A nanobody against a DUF2226 domain-containing protein

The nanobody covers a mostly helical surface of a DUF2226 domain-containing protein from Syntrophoarchaeum, where acidic side chains lie beside a largely nonpolar patch bordered by lysines.

Target sequence: MEIDAYRMAGGKLLLTIGRLNIELEEEYANELRKQLEMTEWLEGLLELDEERLDDFREDMLVLITTESEIEMAPREKGLATQFMKGEYTKATLKNILELGMRADIDATRRIVSKYLS

Starting nanobody sequence: QVKLEESGGGLVQAGGSLRLSCAASGRTDGIIFMGWFRQTPGKERELVAAIFSSSGRTHYADSVKGRFTISRDNAKSTVYLQMNSLKPEDTAVYYCAALVLEDFELYWGPGTQVTVSS

Predicted structure:
Amino acid sequence: MEIDAYRMAGGKLLLTIGRLNIELEEEYANELRKQLEMTEWLEGLLELDEERLDDFREDMLVLITTESEIEMAPREKGLATQFMKGEYTKATLKNILELGMRADIDATRRIVSKYLS
Amino acid sequence: QVKLEESGGGLVQAGGSLRLSCAASGRTDGIIFMGWFRQTPGKERELVAAIFSSSGRTHYADSVKGRFTISRDNAKSTVYLQMNSLKPEDTAVYYCAALVLEDFELYWGPGTQVTVSS
């Protein structure tokens, strides 16, 4: 089974999965791009040693608490608390990336690029 | 649950120095970092400096790097902002802030005025 993706006019995205053709409107195409970028970031972050992750934690905490007051659901707060305690799992890292992008996606990208090369 | 009180603000001539202090009281055992923000009329608060309780790592706004130094006492309940080479554009209300683990919220002091005259 082959999967291909094509940019289309108006910011749309065409996905072909075998014989299946899926056309995404701009809003959904942008969300898919964001999710794919986050997935690549997550894979890279999970490979960092604890010292680098501790530095990343401090940068992200400054971002999510000082750039804006974002509302967190109870689950998001729980995962953020685990992250602050140094629990670096797929769930805690994904949660902090999502909170960072909600606060400021460009700042989140800049922070992540400091630690991934 | 955390109470923050600033001191040390005032009027100073350009090129001068001031040292701000912020004492934390109440439930201080969950503080993740403490720091200083400043605000001028018509603008949003901006981070000036922060220090993490556990690591001691510091963060500074670009506009104050090399001139301001954040530090803490051994009890880690009081933080200081040493402001050197002050400029008129440093004039603002300076707020102490603490990020607390329990509720993941910033707590604020009442603010202290710093005025730098030329």

Residues are numbered sequentially along each chain, without an antibody numbering scheme. All structures and outcomes here are computed predictions, untested by experiment. Substitutions are always in the nanobody, and each mutant is compared with the template, the best design up to that point.

At the outset, CDR2 faces the target's D55, E58, L61 and V62, while CDR3 reaches across L61, T65, M72, A80 and M84. The nanobody's I32 in CDR1 also meets M84, and its framework F37 rests on T66.

1. What does R57Q do in CDR2? Predicted affinity is much lower. The arginine forms salt bridges with the target's D55 and E58, which neutral glutamine cannot reproduce. Losing them may contribute, but the mutant has no reliable modelled placement from which to read new contacts.

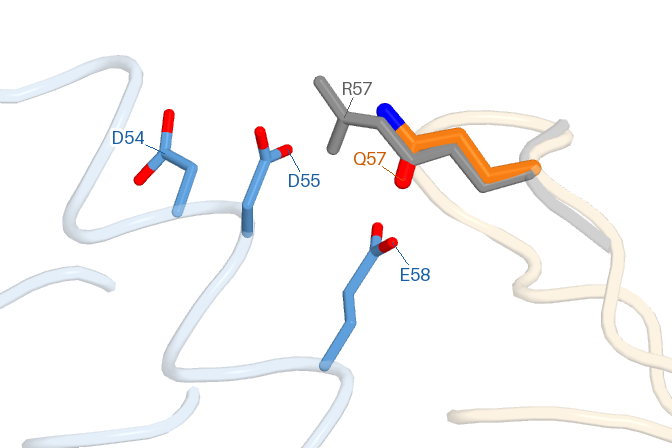
R57Q overlaid on the template's pose near target D54, D55 and E58, with the old side chain gray, the new one orange and target residues blue. Here and below, any dashes link polar atoms that lie close in one sampled model; some don't hold up in repeat predictions, and the text doesn't count them.

2. How does F52N/L99I/F104W compare? Predicted affinity is about the same, so the template stays. N52 gives up the phenylalanine's contacts with target L61 and V62 but hydrogen-bonds to E58, and I99 still meets T65. W104 keeps most of the nonpolar contacts and adds a hydrogen bond to T81. Elsewhere, the nanobody's F33 settles against L61 and V62, while its R57 loses the salt bridge to E58. Gains and losses may cancel.

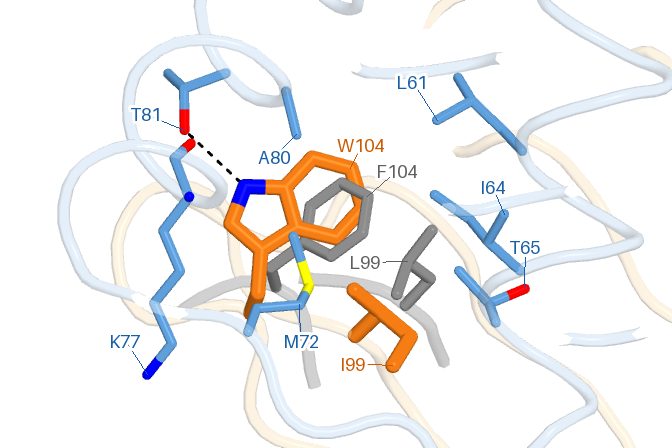
F104W and L99I with target L61, T65, M72, A80 and T81.

3. What follows from F33Y/S55Y/F104D? The mutant is expected to be a weaker binder, and its position on the target is uncertain. It replaces the serine that hydrogen-bonds to target E58 and puts a charge where F104 lies among L61, M72, A80 and M84. Burying aspartate there is plausibly costly, though the three effects cannot be separated.

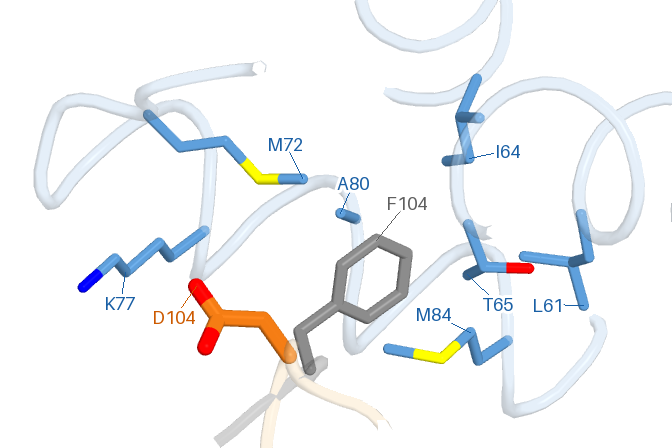
F104D with target L61, M72, A80 and M84.

4. Does F33L/L101Y/F104L change the picture? The combination is predicted to be harmless, with no gain to carry forward. L33 reaches target T66, Y101 trades M84 for K85, and the smaller L104 retains A80 and M84. The nanobody's I32 leaves M84 and joins L99 against L61, suggesting that nonpolar side chains can share this patch in more than one way.

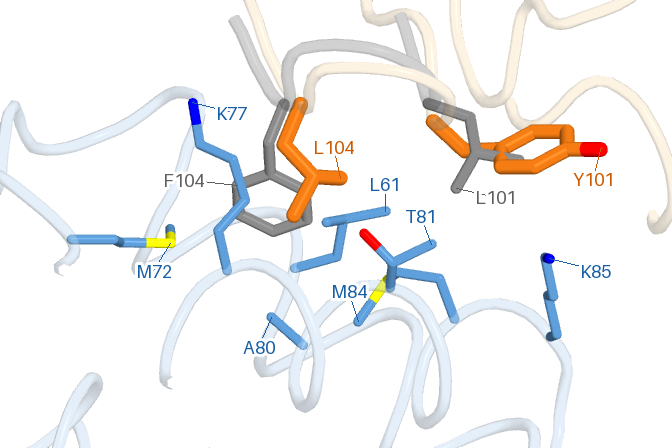
F104L and L101Y with target L61, A80, M84 and K85.

5. What is the effect of F52V/D103E/F104K? It is predicted to be very harmful, and no dependable complex emerges. Valine shortens the side chain that covers target L61 and V62, while lysine brings a charge to the patch around M72 and A80. Either could matter more than lengthening D103, which only grazes target K77.

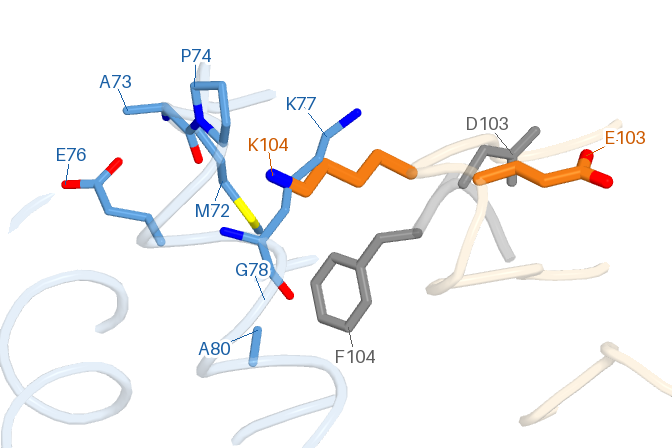
F104K and D103E overlaid on the template's pose near target M72, K77 and A80.

6. How does I32M/F33Q/F104N fare? Predicted affinity falls a long way. I32 and F104 both contact target M84 in the template, and this mutant alters both while turning two aromatic rings into polar amides. Reduced nonpolar coverage is a reasonable guess, although the model cannot place the mutant with confidence.

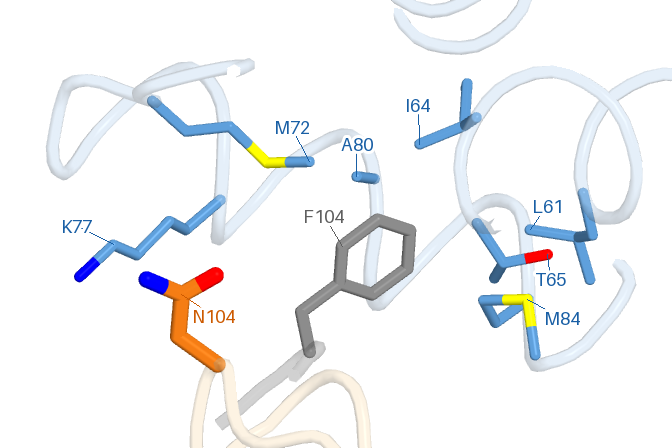
F104N with target L61, T65, M72 and M84.

7. What happens with L101G/D103T/L106M in CDR3? Predicted affinity hardly moves, and the template is retained. Glycine gives up most of the leucine's contact with target M84, but T103 makes a backbone hydrogen bond to K77 and M106 lies against T65. The L101 side chain appears dispensable, at least in this company.

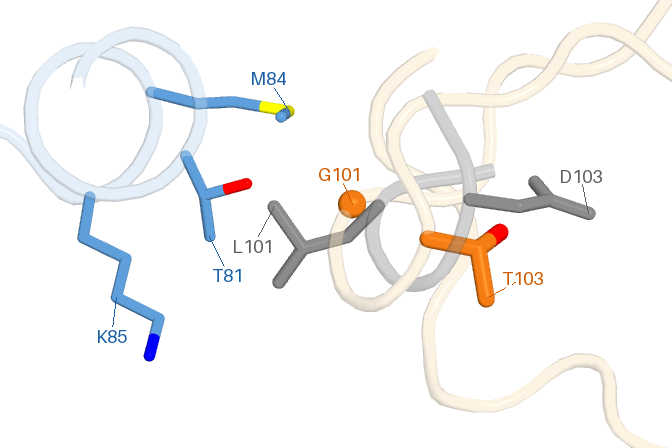
L101G and D103T with target T81, M84 and K85.

8. What about R57H/L99I/F104Y? This is expected to be a much weaker binder, with no trustworthy pose. Histidine is mostly neutral and poorly suited to the arginine's salt bridges, while tyrosine adds a hydroxyl to a ring surrounded by largely nonpolar target residues. L99I was tolerated in mutant 2, but no single cause is isolated.

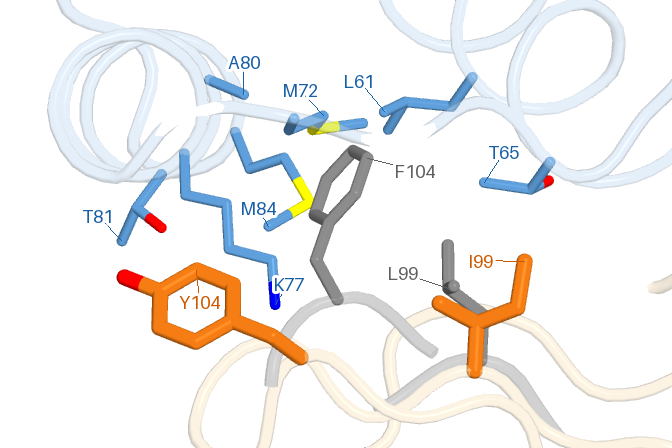
F104Y and L99I overlaid on the template's pose near target L61, T65, A80 and M84.

9. Where does R57H/D103I/F104M lead? Predicted affinity is higher, and this mutant becomes the template. H57 replaces the salt bridges with a hydrogen bond to target E58, and I103, like the aspartate, only brushes K77. M104 keeps just M84 of the ring's partners, and the nanobody's L99 now meets M84 too. Flexible methionine may suit the patch, but these sparser contacts do not readily explain the gain. Evidently H57 can work, despite mutant 8.

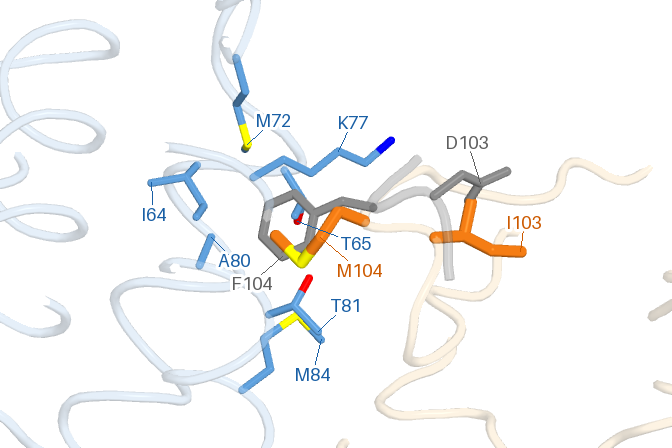
F104M and D103I with target M72, K77, A80 and M84.

10. What does F52Y do on its own? It is predicted to be highly harmful, leaving the binding arrangement unresolved. F52 lies against target E58, L61 and V62, and the only addition is a hydroxyl. Since the smaller, polar asparagine was tolerated in mutant 2, lack of room is a likelier explanation than polarity alone.

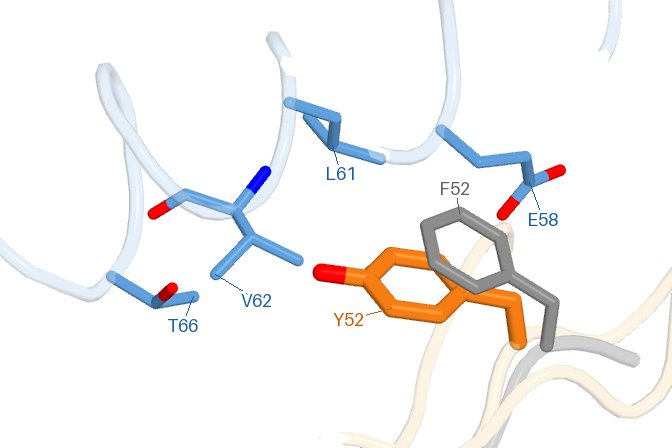
F52Y with target E58, L61, V62 and T66.

11. How does I32L in CDR1 compare? Predicted affinity is lower. Leucine keeps the contact with target M84 and adds L61, while the nanobody's L99 shifts from M84 to L61. The two isomers are similarly hydrophobic, so the loss may reflect how their shapes fit with neighboring side chains.

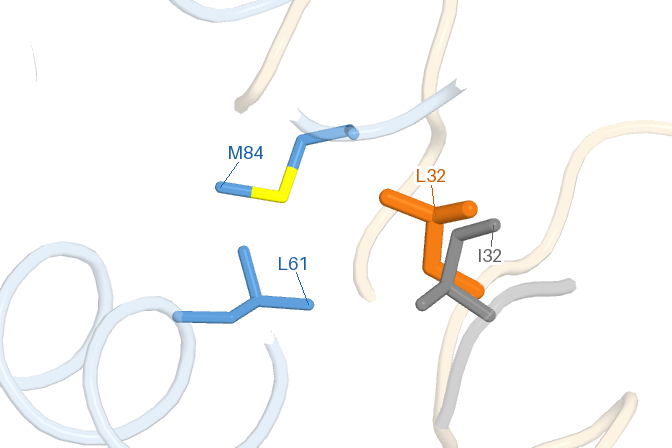
I32L with target L61 and M84.

12. What results from I32L/H57R/E102D? The mutant is expected to be a weaker binder. L32 still touches target M84, and D102 preserves the salt bridge to K85 while contacting T81. R57 pairs with E58 and D59 and hydrogen-bonds to the backbone of D55, but approaches the positive K114. Because I32L is unfavorable alone, the loss need not come from arginine.

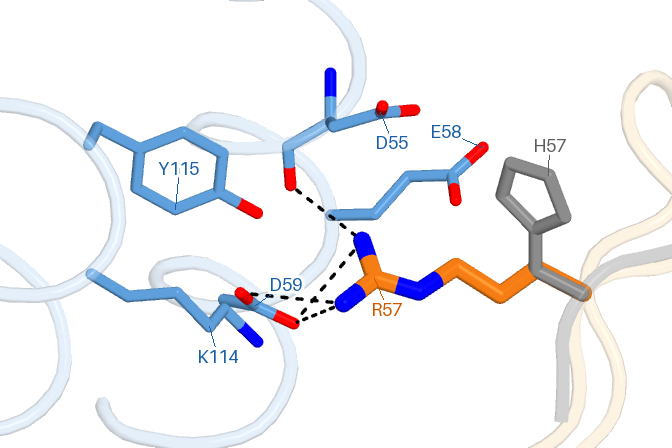
H57R with target D55, E58, D59, K114 and Y115.

13. Does I103V make a difference? It is predicted to be harmless but no improvement, so I103 stays. Both side chains make only glancing contact with target K77, which fits a position at the edge of the interface.

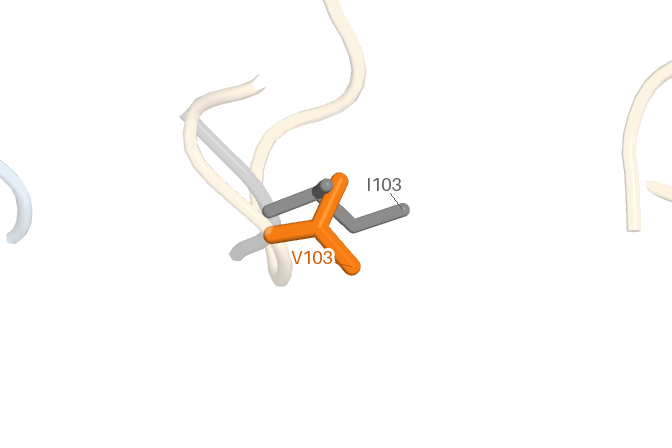
I103V, with no target residue near enough to be drawn.

14. How does F52Y/H57L/E102D perform? Predicted affinity is far lower, and the model settles on no convincing complex. Leucine cannot make the histidine's hydrogen bond to target E58, and aspartate shortens the side chain paired with K85. However, F52Y alone produces a large drop and could account for this one.

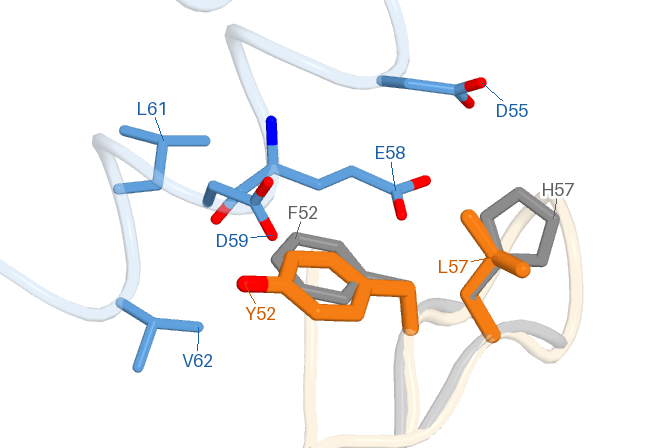
F52Y and H57L overlaid on the template's pose near target E58, L61 and V62.

15. What comes of I32W? A much weaker binder is expected. Isoleucine sits against target M84, and the far bulkier indole may not fit there. With no credible pose for the mutant, crowding remains an inference.

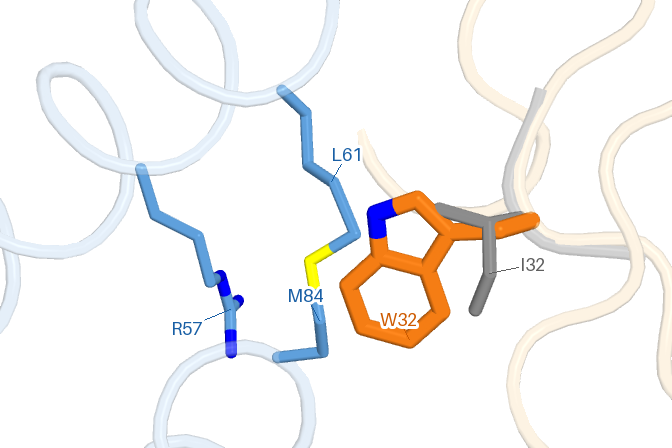
I32W with the target's R57, L61 and M84.

16. What does D29F/F33Y/H57R bring? The combination is predicted to be helpful and becomes the template. Where F33 only skims the target, Y33 contacts V62 and hydrogen-bonds to T65. R57 forms salt bridges with E58 and D59 and hydrogen bonds to Y115 and the D55 backbone, though it lies near K114. Position 29 has no lasting target contact before or after. The new polar bonds plausibly help, but no substitution can take sole credit.

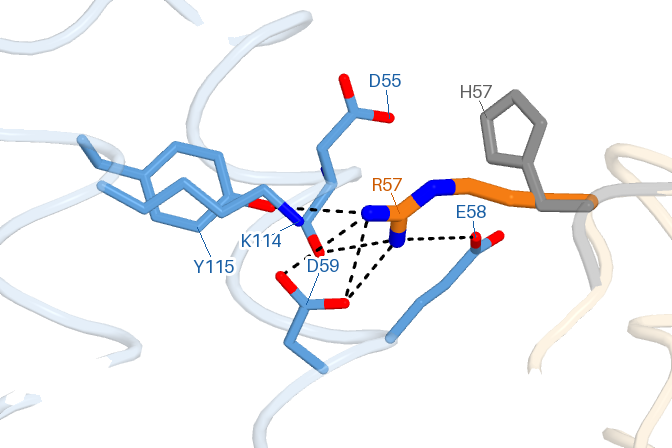
H57R with target D55, E58, D59, K114 and Y115.

17. What is the effect of S53M in CDR2? Predicted affinity is higher, so M53 is carried forward. Neither serine nor methionine touches the target consistently, but the nanobody's R57 gains a salt bridge with target D55. The effect may be indirect, through the shape of the loop.

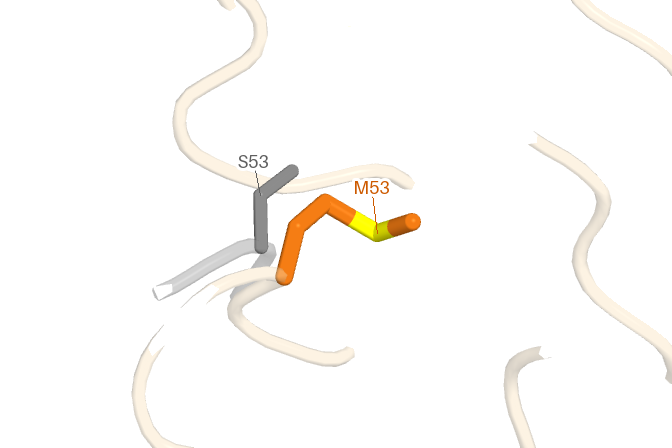
S53M, with no target residue within drawing range.

18. How does Y33K/L101R/E102N turn out? It is predicted to be severely harmful, and its placement is unreliable. The mutant removes the tyrosine that meets target V62 and T65, the leucine against M84 and the glutamate paired with K85. Positive charge beside nonpolar surface and near K85 could compound those losses.

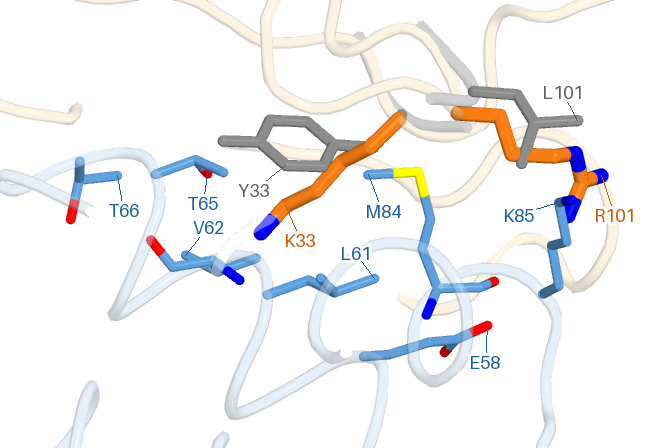
Y33K and L101R overlaid on the template's pose near target V62, T65, M84 and K85.

19. What happens with R57K? Predicted affinity is lower, and arginine stays. Lysine keeps the salt bridge to target D59 and the hydrogen bond to the D55 backbone, and remains near K114, but loses the salt bridges to D55 and E58. Its single amino group probably spans the acidic cluster less well than arginine's broad guanidinium group.

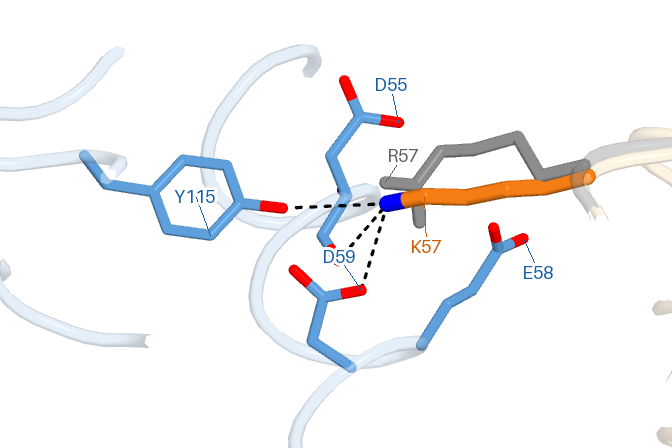
R57K with target D55, E58, D59 and Y115.

The best design overall is mutant 17, which is D29F/F33Y/S53M/D103I/F104M relative to the start. Its predicted affinity is much higher than the starting nanobody's, and its interface is modelled with moderate confidence.

Final nanobody sequence: QVKLEESGGGLVQAGGSLRLSCAASGRTFGIIYMGWFRQTPGKERELVAAIFMSSGRTHYADSVKGRFTISRDNAKSTVYLQMNSLKPEDTAVYYCAALVLEIMELYWGPGTQVTVSS

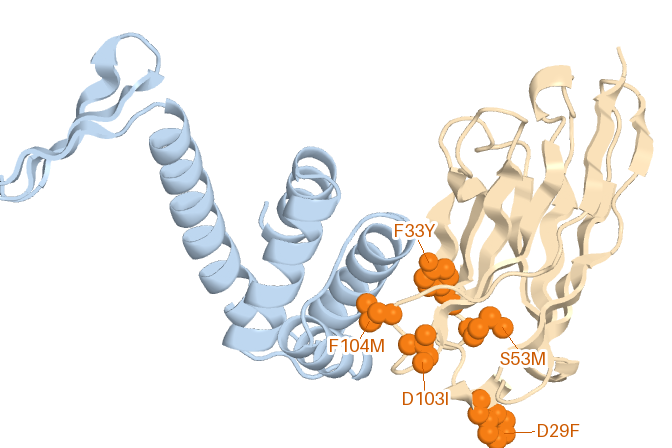
The final complex, with the target pale blue, the nanobody pale orange and side chains that differ from the start as orange spheres.

At the target's acidic cluster of D55, E58 and D59, the predictions favor arginine at nanobody position 57, with S55 hydrogen-bonding to E58. Histidine can serve in combination, whereas lysine and especially glutamine fall short of arginine. Methionine is preferred to serine at position 53, although it makes no steady contact itself.

Along target L61, V62, T65 and T66, they favor phenylalanine at position 52 and disfavor tyrosine there. Tyrosine does fit at 33, where it can hydrogen-bond to T65. The nanobody's F37, L47, H59, L99 and L106 add further cover along this stretch.

Around target M84, they favor nonpolar side chains of suitable shape: isoleucine at 32 rather than leucine or tryptophan, supported by L99, L101 and M104, which in the final model also reaches I64, M72 and A80. An acidic residue at 102 complements target K85, while 103 tolerates several side chains. Charged residues, asparagine and tyrosine at 104 are best avoided, though that evidence comes only from combined substitutions.